# Side-chain choices in a minibinder for phytanoyl-CoA dioxygenase

An exposed β-strand poses two chemical problems for a binder. Its backbone amides and carbonyls need hydrogen-bond partners at the proper distance and angle, while its side chains need a surface of complementary shape and polarity. The site considered here, on phytanoyl-CoA dioxygenase from Actinomycetes, presents such a strand among loops and a nearby helix. The binder is a 70-residue minibinder that lays its third strand alongside the target's strand and its second helix over the adjoining side chains.

Target sequence: MTAAALARPVRAMLGRDVCVENSFLIIKWPGAEFVVPPHQDGIDDRIELDPARAVSCWVAISDADATSGCLEVVVGSHARYLPFEPESVAGQPGRGRGLTIAHEYVTRMVFDPVPLTAGQAVLFDVRLVHRSHSNTGPMPRIGLNIRYTTPDGFRRGTPTGRSGWMPLALP

Starting binder sequence: MRELIKKILGNDVILTDDDFKVIDKGVSTLIKDKGYKFIDLEWDRKNRILYIYFENDLGEKIYIIIPLNL

Predicted starting complex, target first:
């Protein structure tokens, strides 16, 4: 249903041959430390996506605001991929990612919260820099992450474990 | 799946029935009527992150990430 509601706008952006490159859901508990460092969805140590052939989506399954660890974005940061490096606290509790945008770029960034109510979604360029903080609010925060590509959307790497790209259902 | 989660977490984390209701909501939201089947659990004890993995008939994998650093 959430994926079905996204089919029309995603197809308008990417055309009819669209696949889900990655999809996962994160539950952030009140008081549990979990920080997602600044990153761009379209690049990591294994892959690089063509930004003309990919789009990221974040769906609020529950209300998400600044206290509950909503997305925070750097407006205008979608022009290029930035260098990334190992996170200095990788492998410690509350630090589930291992990579972050290189520190010298992050220090100049201004992060704006993107609060959403349950059922709302944002679609954004895979080069958009974003992060999220731990949930310090009173309620669990549930977010669904979806990355869409065309079959030829990889500049580097390949879909691993995604051999059957799923066509989007039309509403 | 609840009993499998209790077993893999052991005494590291004790989840209440209300906690499992939140997890159940996440699971139903993610896999509702889409042909995904539960495949595996992973408890990263060092980072205190529970992963729940699903796969459909086409080999597409999706997952839930549950930080339990409580």

However plausible, the structures and binding effects described here are computed, not measured. Each variant is made from the running best, initially the starting binder, and compared with it.

## N47E

The N47E variant is predicted to lose affinity. Asn47, in a binder loop, rests against target Gly91. With glutamate there, the complex cannot be modelled reliably, so no new contacts are available to explain the loss. A negative charge may be harder to accommodate beside this target loop than a neutral amide. Asn47 stays.

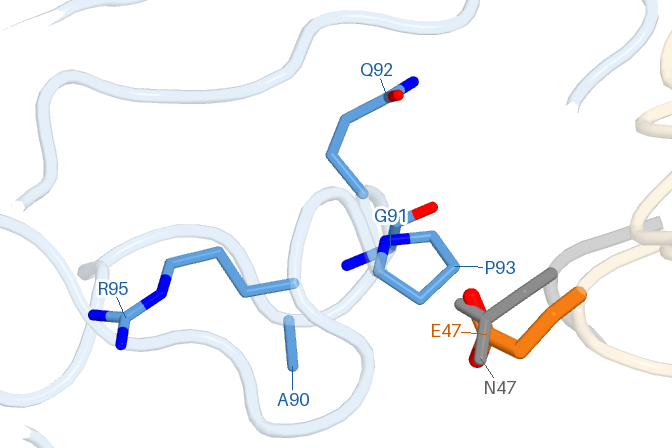
N47E beside target Gly91, Gln92, Pro93 and Arg95, with the old side chain in gray, the new one in orange and target residues in blue. Here and below, any dashes link polar atoms that lie close in one sampled model; the description keeps to bonds found in a majority of the models.

## I64V

With I64V, the binder is expected to hold the target far less firmly. Ile64, on the binder's third strand, lies against target Leu25 and Ile27. Valine keeps the β-branch but is one carbon smaller. The variant yields no dependable binding geometry, so we can only infer that the extra carbon fills important nonpolar space. Ile64 is retained.

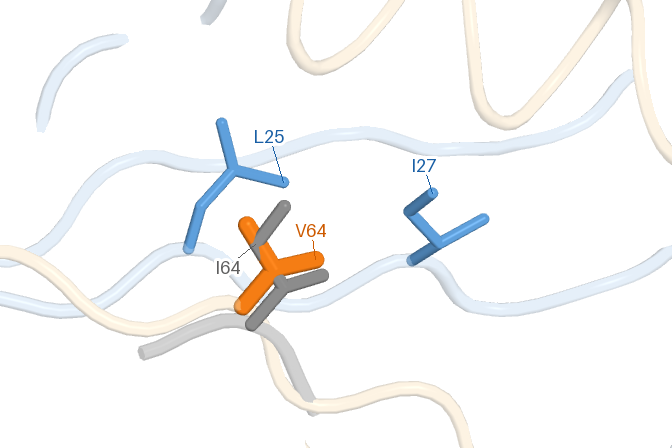
I64V with target Leu25 and Ile27.

## N69H

Relative to the running best, N69H seems to leave predicted complex formation unaffected. Asn69, in the binder's C-terminal tail, only grazes target Gly31, Ala32 and Glu33. The histidine ring makes fuller contact with Ala32 and Glu33, but to no evident benefit, and the mutation is not kept.

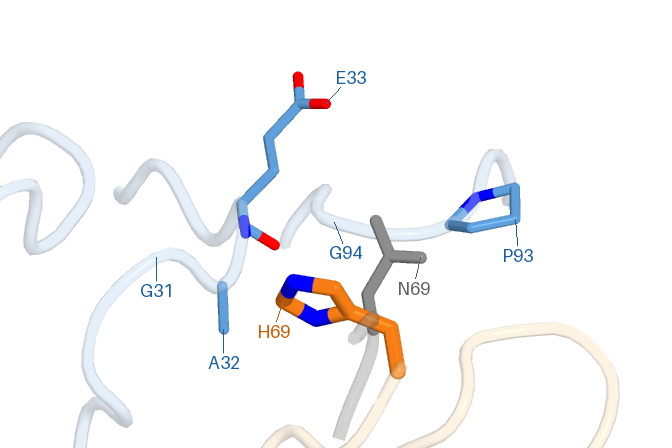
N69H near target Gly31, Ala32 and Glu33.

## D19H

The D19H variant gains predicted affinity. Position 19, on the binder's second helix, touches target Trp29 both before and after the mutation. An imidazole ring probably suits the indole better than a carboxylate, which is costly to withdraw from water. The gain comes even though binder Leu70 loses contact with target Ala32. This variant becomes the running best.

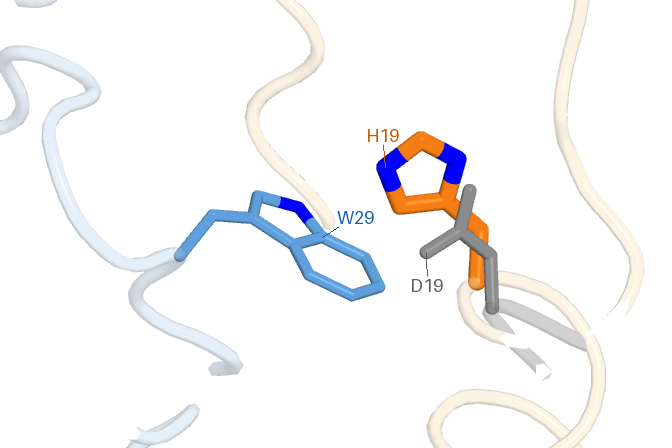
D19H beside target Trp29.

## K46V

With K46V, the modelled binder holds the target about as firmly. Lys46, in a binder loop, brushes target Gly91 and Pro93, while the shorter valine makes no lasting contact. Binder Leu30 also parts from target Leu25. Neither loss appears to matter much, and Lys46 stays.

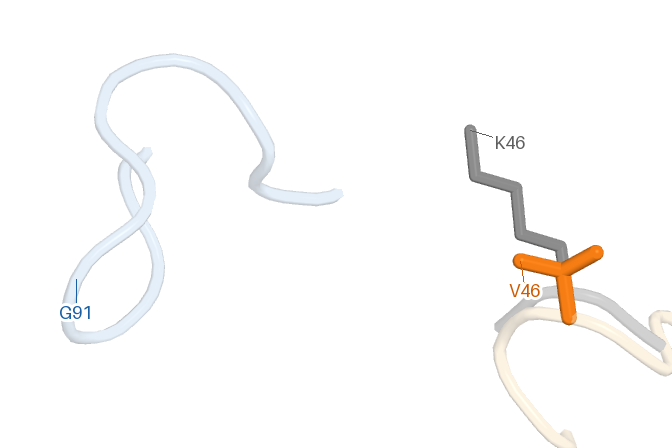
K46V near target Gly91.

## I62A

Relative to the running best, I62A is predicted to favor complex formation strongly. On the binder's third strand, both isoleucine and alanine meet target Ser23, but with alanine the binder settles into a new position. Binder Tyr63 gains a backbone hydrogen bond with target Ser23, binder Glu60 bonds to the backbone of target Val20, and binder Lys25 reaches target Ile61. Contacts from binder Leu30 to target Leu25 and from binder Ile65 to target Phe24 are lost.

A reasonable inference is that the bulky isoleucine holds the strands apart, whereas a methyl group lets their pairing extend. I62A is carried forward with D19H.

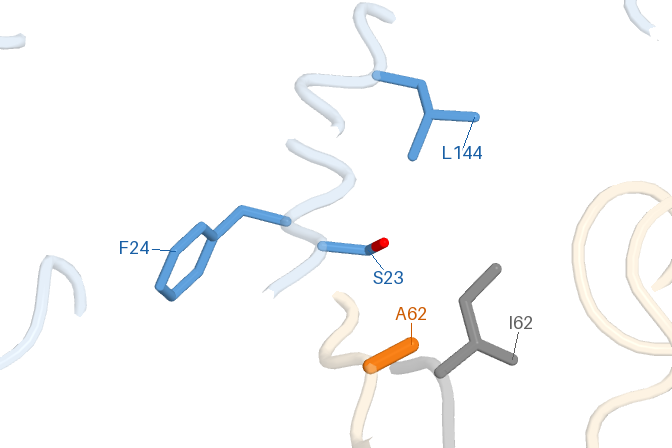
I62A with target Ser23, Phe24 and Leu144.

## G26F and Y51L

The G26F/Y51L variant suffers a large loss of predicted affinity. Gly26, on the binder's second helix, lies just within reach of target Leu25 and Ile142. Phenylalanine engages these and target Ile61, but the binder moves, and its Val22 loses target Ile27, Pro140 and Ile142. On the binder's second strand, Leu51 gives up the tyrosine's faint contact with target Pro93.

New contacts from binder Ile65 and Asn69 do not compensate. The added ring may wedge the helix away, although the two mutations are not tested separately. Neither is kept.

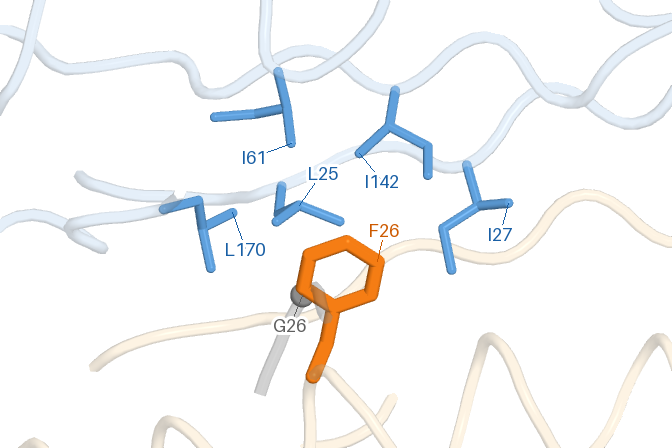
G26F among target Leu25, Ile27, Ile61 and Ile142.

## L70F

With L70F, the binder is expected to hold the target just as firmly. Its terminal Leu70 now leans on target Trp29, and phenylalanine does the same. An aromatic ring apparently offers no advantage, perhaps because a chain end is loosely constrained. Leu70 remains.

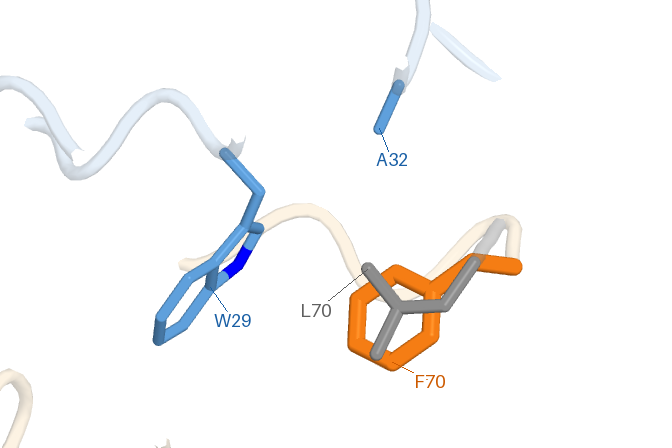
L70F beside target Trp29 and Ala32.

## L30M

Relative to the running best, L30M leaves computed complex formation essentially unchanged. Leu30, on the binder's second helix, only skims target Leu25 and Leu144. Methionine makes better contact with Leu25, but the cost of ordering its flexible chain may cancel the benefit. The mutation is set aside.

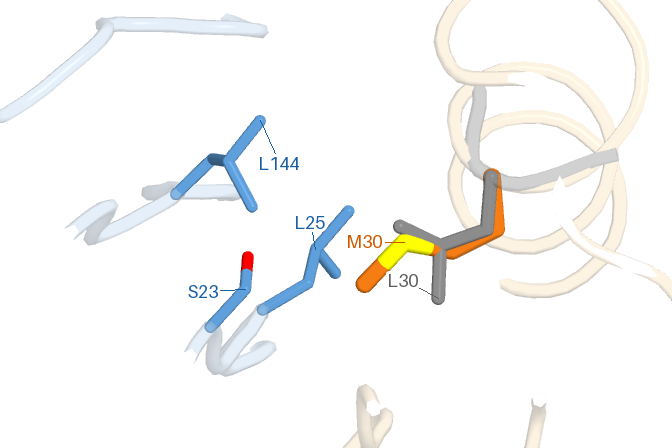
L30M with target Ser23, Leu25 and Leu144.

## V22F and A62G

The V22F/A62G variant is predicted to lose much of its affinity. Val22, on the binder's second helix, nestles among target Ile27, Trp29, Pro140 and Ile142, and phenylalanine keeps all but Ile27. On the third strand, binder Gly62 loses the contact that alanine makes with target Ser23. The binder shifts, bringing its Ile39 to target Trp165 and its Tyr63 to target Arg162.

Phenylalanine may be too large for the niche, and glycine may loosen the strand. Either or both could be responsible, and neither is carried forward.

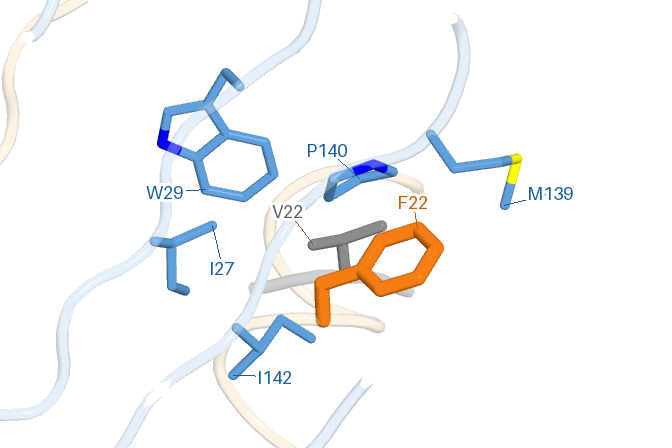
V22F among target Ile27, Trp29, Pro140 and Ile142.

## Y51R and E60D

With Y51R and E60D, the binder's predicted hold on the target is about the same. Binder Arg51 lacks the tyrosine's marginal contact with target Pro93. On the third strand, binder Glu60 touches target Val20 and hydrogen-bonds to its backbone, whereas the shorter aspartate bonds to target Ser163. One polar interaction may simply replace another. The running best is unchanged.

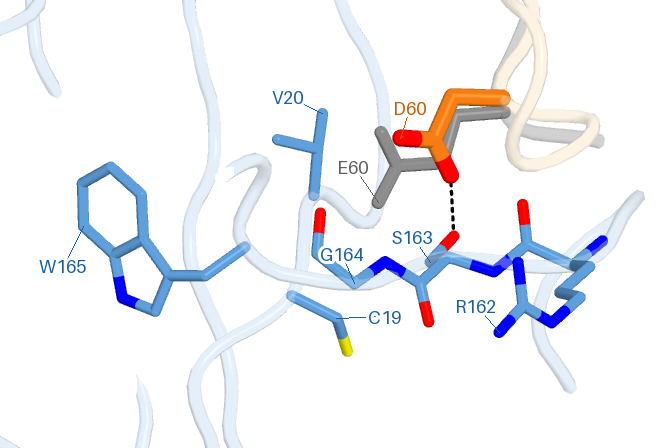
E60D with target Cys19, Val20, Ser163 and Trp165.

## K34F and Y63K

Relative to the running best, K34F and Y63K together are predicted to favor complex formation. Lys34, on the binder's second helix, contacts target Ala3. Phenylalanine spreads across a largely nonpolar patch formed by target Met1, Thr2, Ala3, Leu6, Leu144 and Ile146, and binder Leu30 regains target Leu25. On the third strand, binder Lys63 preserves the tyrosine's backbone hydrogen bonds with target Ser23 and Leu25 and its contact with target Phe24.

Burial of the new ring is a plausible source of the gain, but no variant isolates it. Both mutations enter the running best.

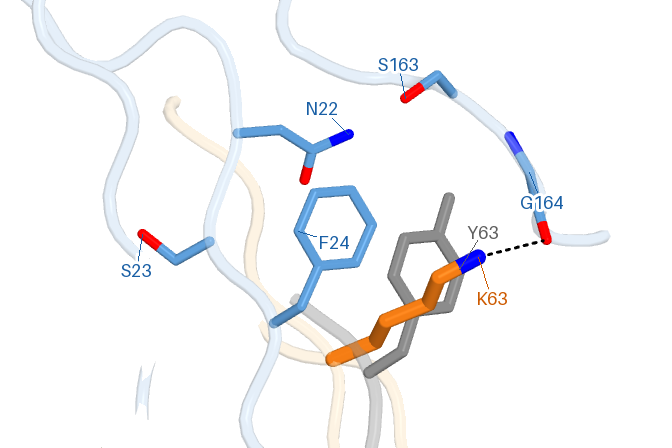
Y63K beside target Asn22, Ser23 and Phe24.

## L68S and L70V

The L68S/L70V variant keeps its predicted affinity. In the binder's tail, Leu68 has only a glancing contact with target Trp29, which serine loses, while Val70 still reaches that ring. The binder shifts and its Tyr53 leaves target Trp165. The tail seems to tolerate smaller side chains, but neither mutation is adopted.

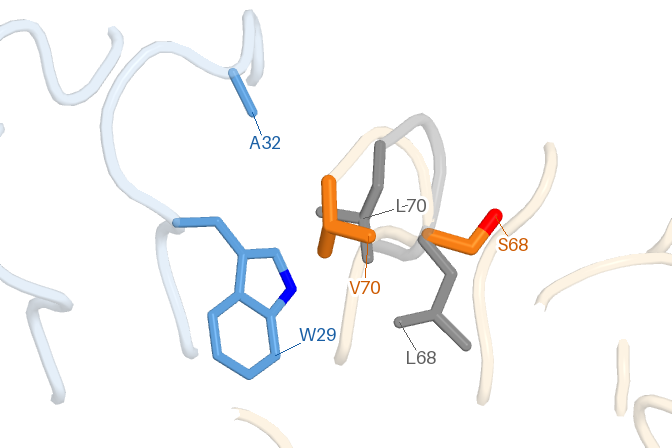
L68S and L70V near target Trp29 and Ala32.

## T29V

With T29V, the modelled binder holds the target about as firmly as before. Thr29, on the binder's second helix, sits against target Leu25 and Ile61. Valine replaces the hydroxyl with a methyl group and meets the same residues, suggesting that the branched shape matters more than polarity. Thr29 stays.

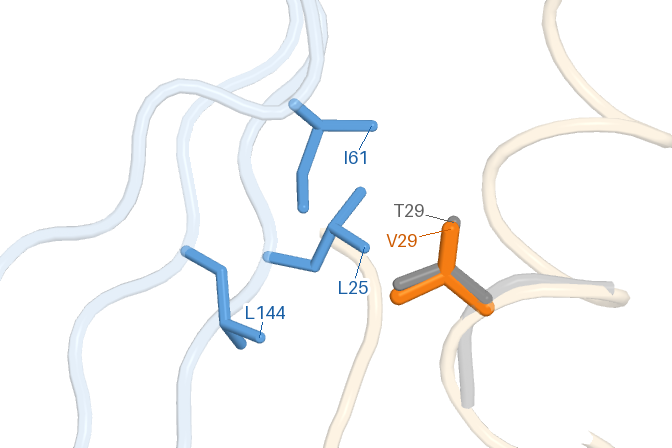
T29V with target Leu25, Ile61 and Leu144.

## I23V

Relative to the running best, I23V has no clear effect on predicted complex formation. Either side chain reaches target Trp29 from the binder's second helix, although binder Tyr53 loses target Trp165 in the variant. The same shortening that is so costly at binder position 64 is tolerated here, perhaps because the fit is less enclosed. Ile23 is retained.

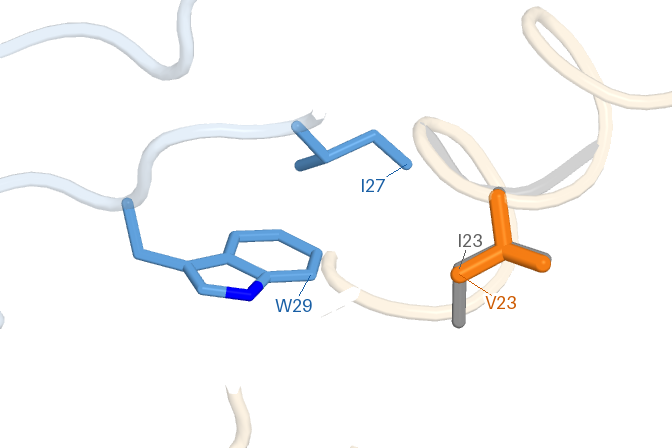
I23V beside target Ile27 and Trp29.

## F34Y

The F34Y variant is expected to keep its affinity. Binder Tyr34 still covers target Thr2, Ala3, Leu144 and Ile146. It hydrogen-bonds to the backbone of target Met1 but loses target Leu6, and binder Tyr53 leaves target Trp165. The new bond may only repay the cost of desolvating the hydroxyl. The binder keeps Phe34.

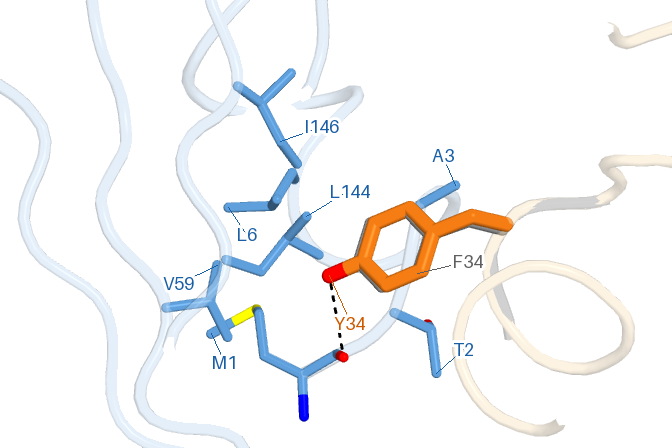
F34Y among target Met1, Thr2, Ala3, Leu6, Leu144 and Ile146.

## F38R

With F38R, the binder is predicted to hold the target equally well. Position 38 lies on the binder's first strand, where neither side chain makes a persistent contact with the target. This probably explains why exchanging an aromatic ring for a charge has so little effect. The mutation is not kept.

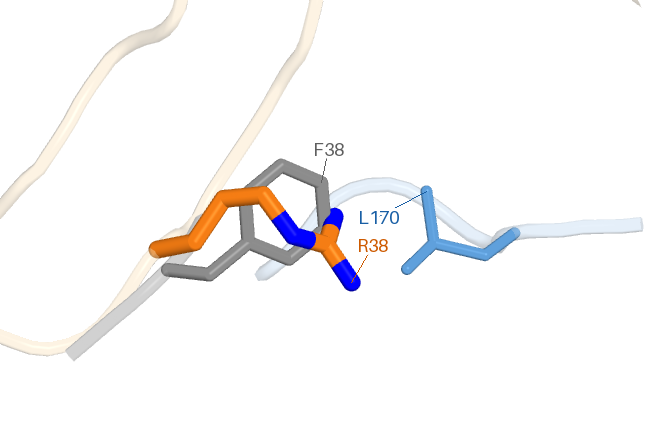
F38R with target Leu170.

## K7M

Relative to the running best, K7M seems to leave modelled complex formation unaffected. Neither lysine nor methionine engages the target from this position on the binder's first helix. A contact appears elsewhere, between binder Lys61 and target Thr160, without evident benefit. Lys7 remains.

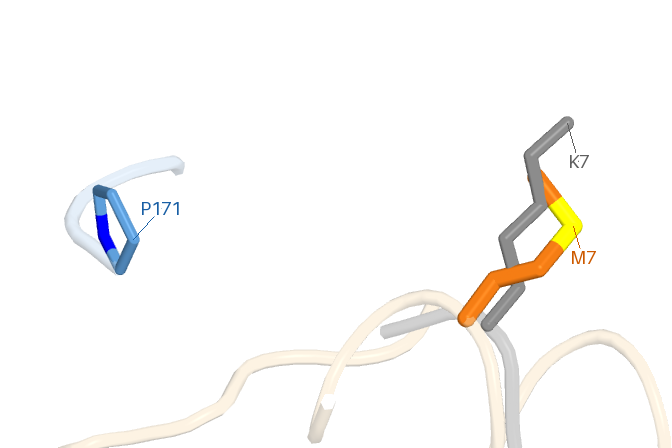
K7M with target Pro171.

## The resulting design

The best design overall carries D19H, K34F, I62A and Y63K. It is predicted to bind far better than the starting binder, and its interface is modelled with confidence.

Final binder sequence: MRELIKKILGNDVILTDDHFKVIDKGVSTLIKDFGYKFIDLEWDRKNRILYIYFENDLGEKAKIIIPLNL

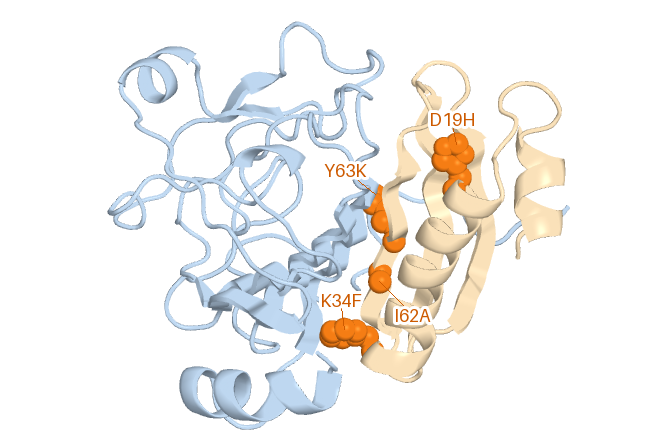
The whole final complex, with the target in pale blue, the binder in pale orange and the side chains that differ from the start as orange spheres.

## What this target wants from a binder

The predictions favor a binder whose third strand pairs closely with the backbone of target Ser23, Leu25 and Ile27. Along that strand, binder position 62 does best with a small alanine, while position 64 prefers isoleucine to the shorter valine. Binder Ile65, Ile66 and Pro67 add nonpolar contacts, although no alternatives are tested. At binder position 63, tyrosine and lysine both support the backbone pairing.

On the binder's second helix, the predictions favor histidine over aspartate at position 19, against target Trp29. The best design also has a compact Val22, a glycine at 26 and an aromatic ring at 34 that covers the patch around target Leu144 and Ile146. Phenylalanine and tyrosine serve about equally there, though the gain over lysine is seen only together with Y63K. Binder positions 23, 29 and 30 accept conservative replacements.

The changes to avoid in the binder are glutamate at 47, valine at 64, a return to isoleucine at 62, and the combinations G26F/Y51L and V22F/A62G, each of which puts a large ring where the helix already lies close to the target. The substitutions tried in the binder's tail and at its positions 7, 38 and 46 make little predicted difference. Across the series, added contact alone is a poor guide: the predictions favor side chains that fit the available space and let both strand and helix stay seated.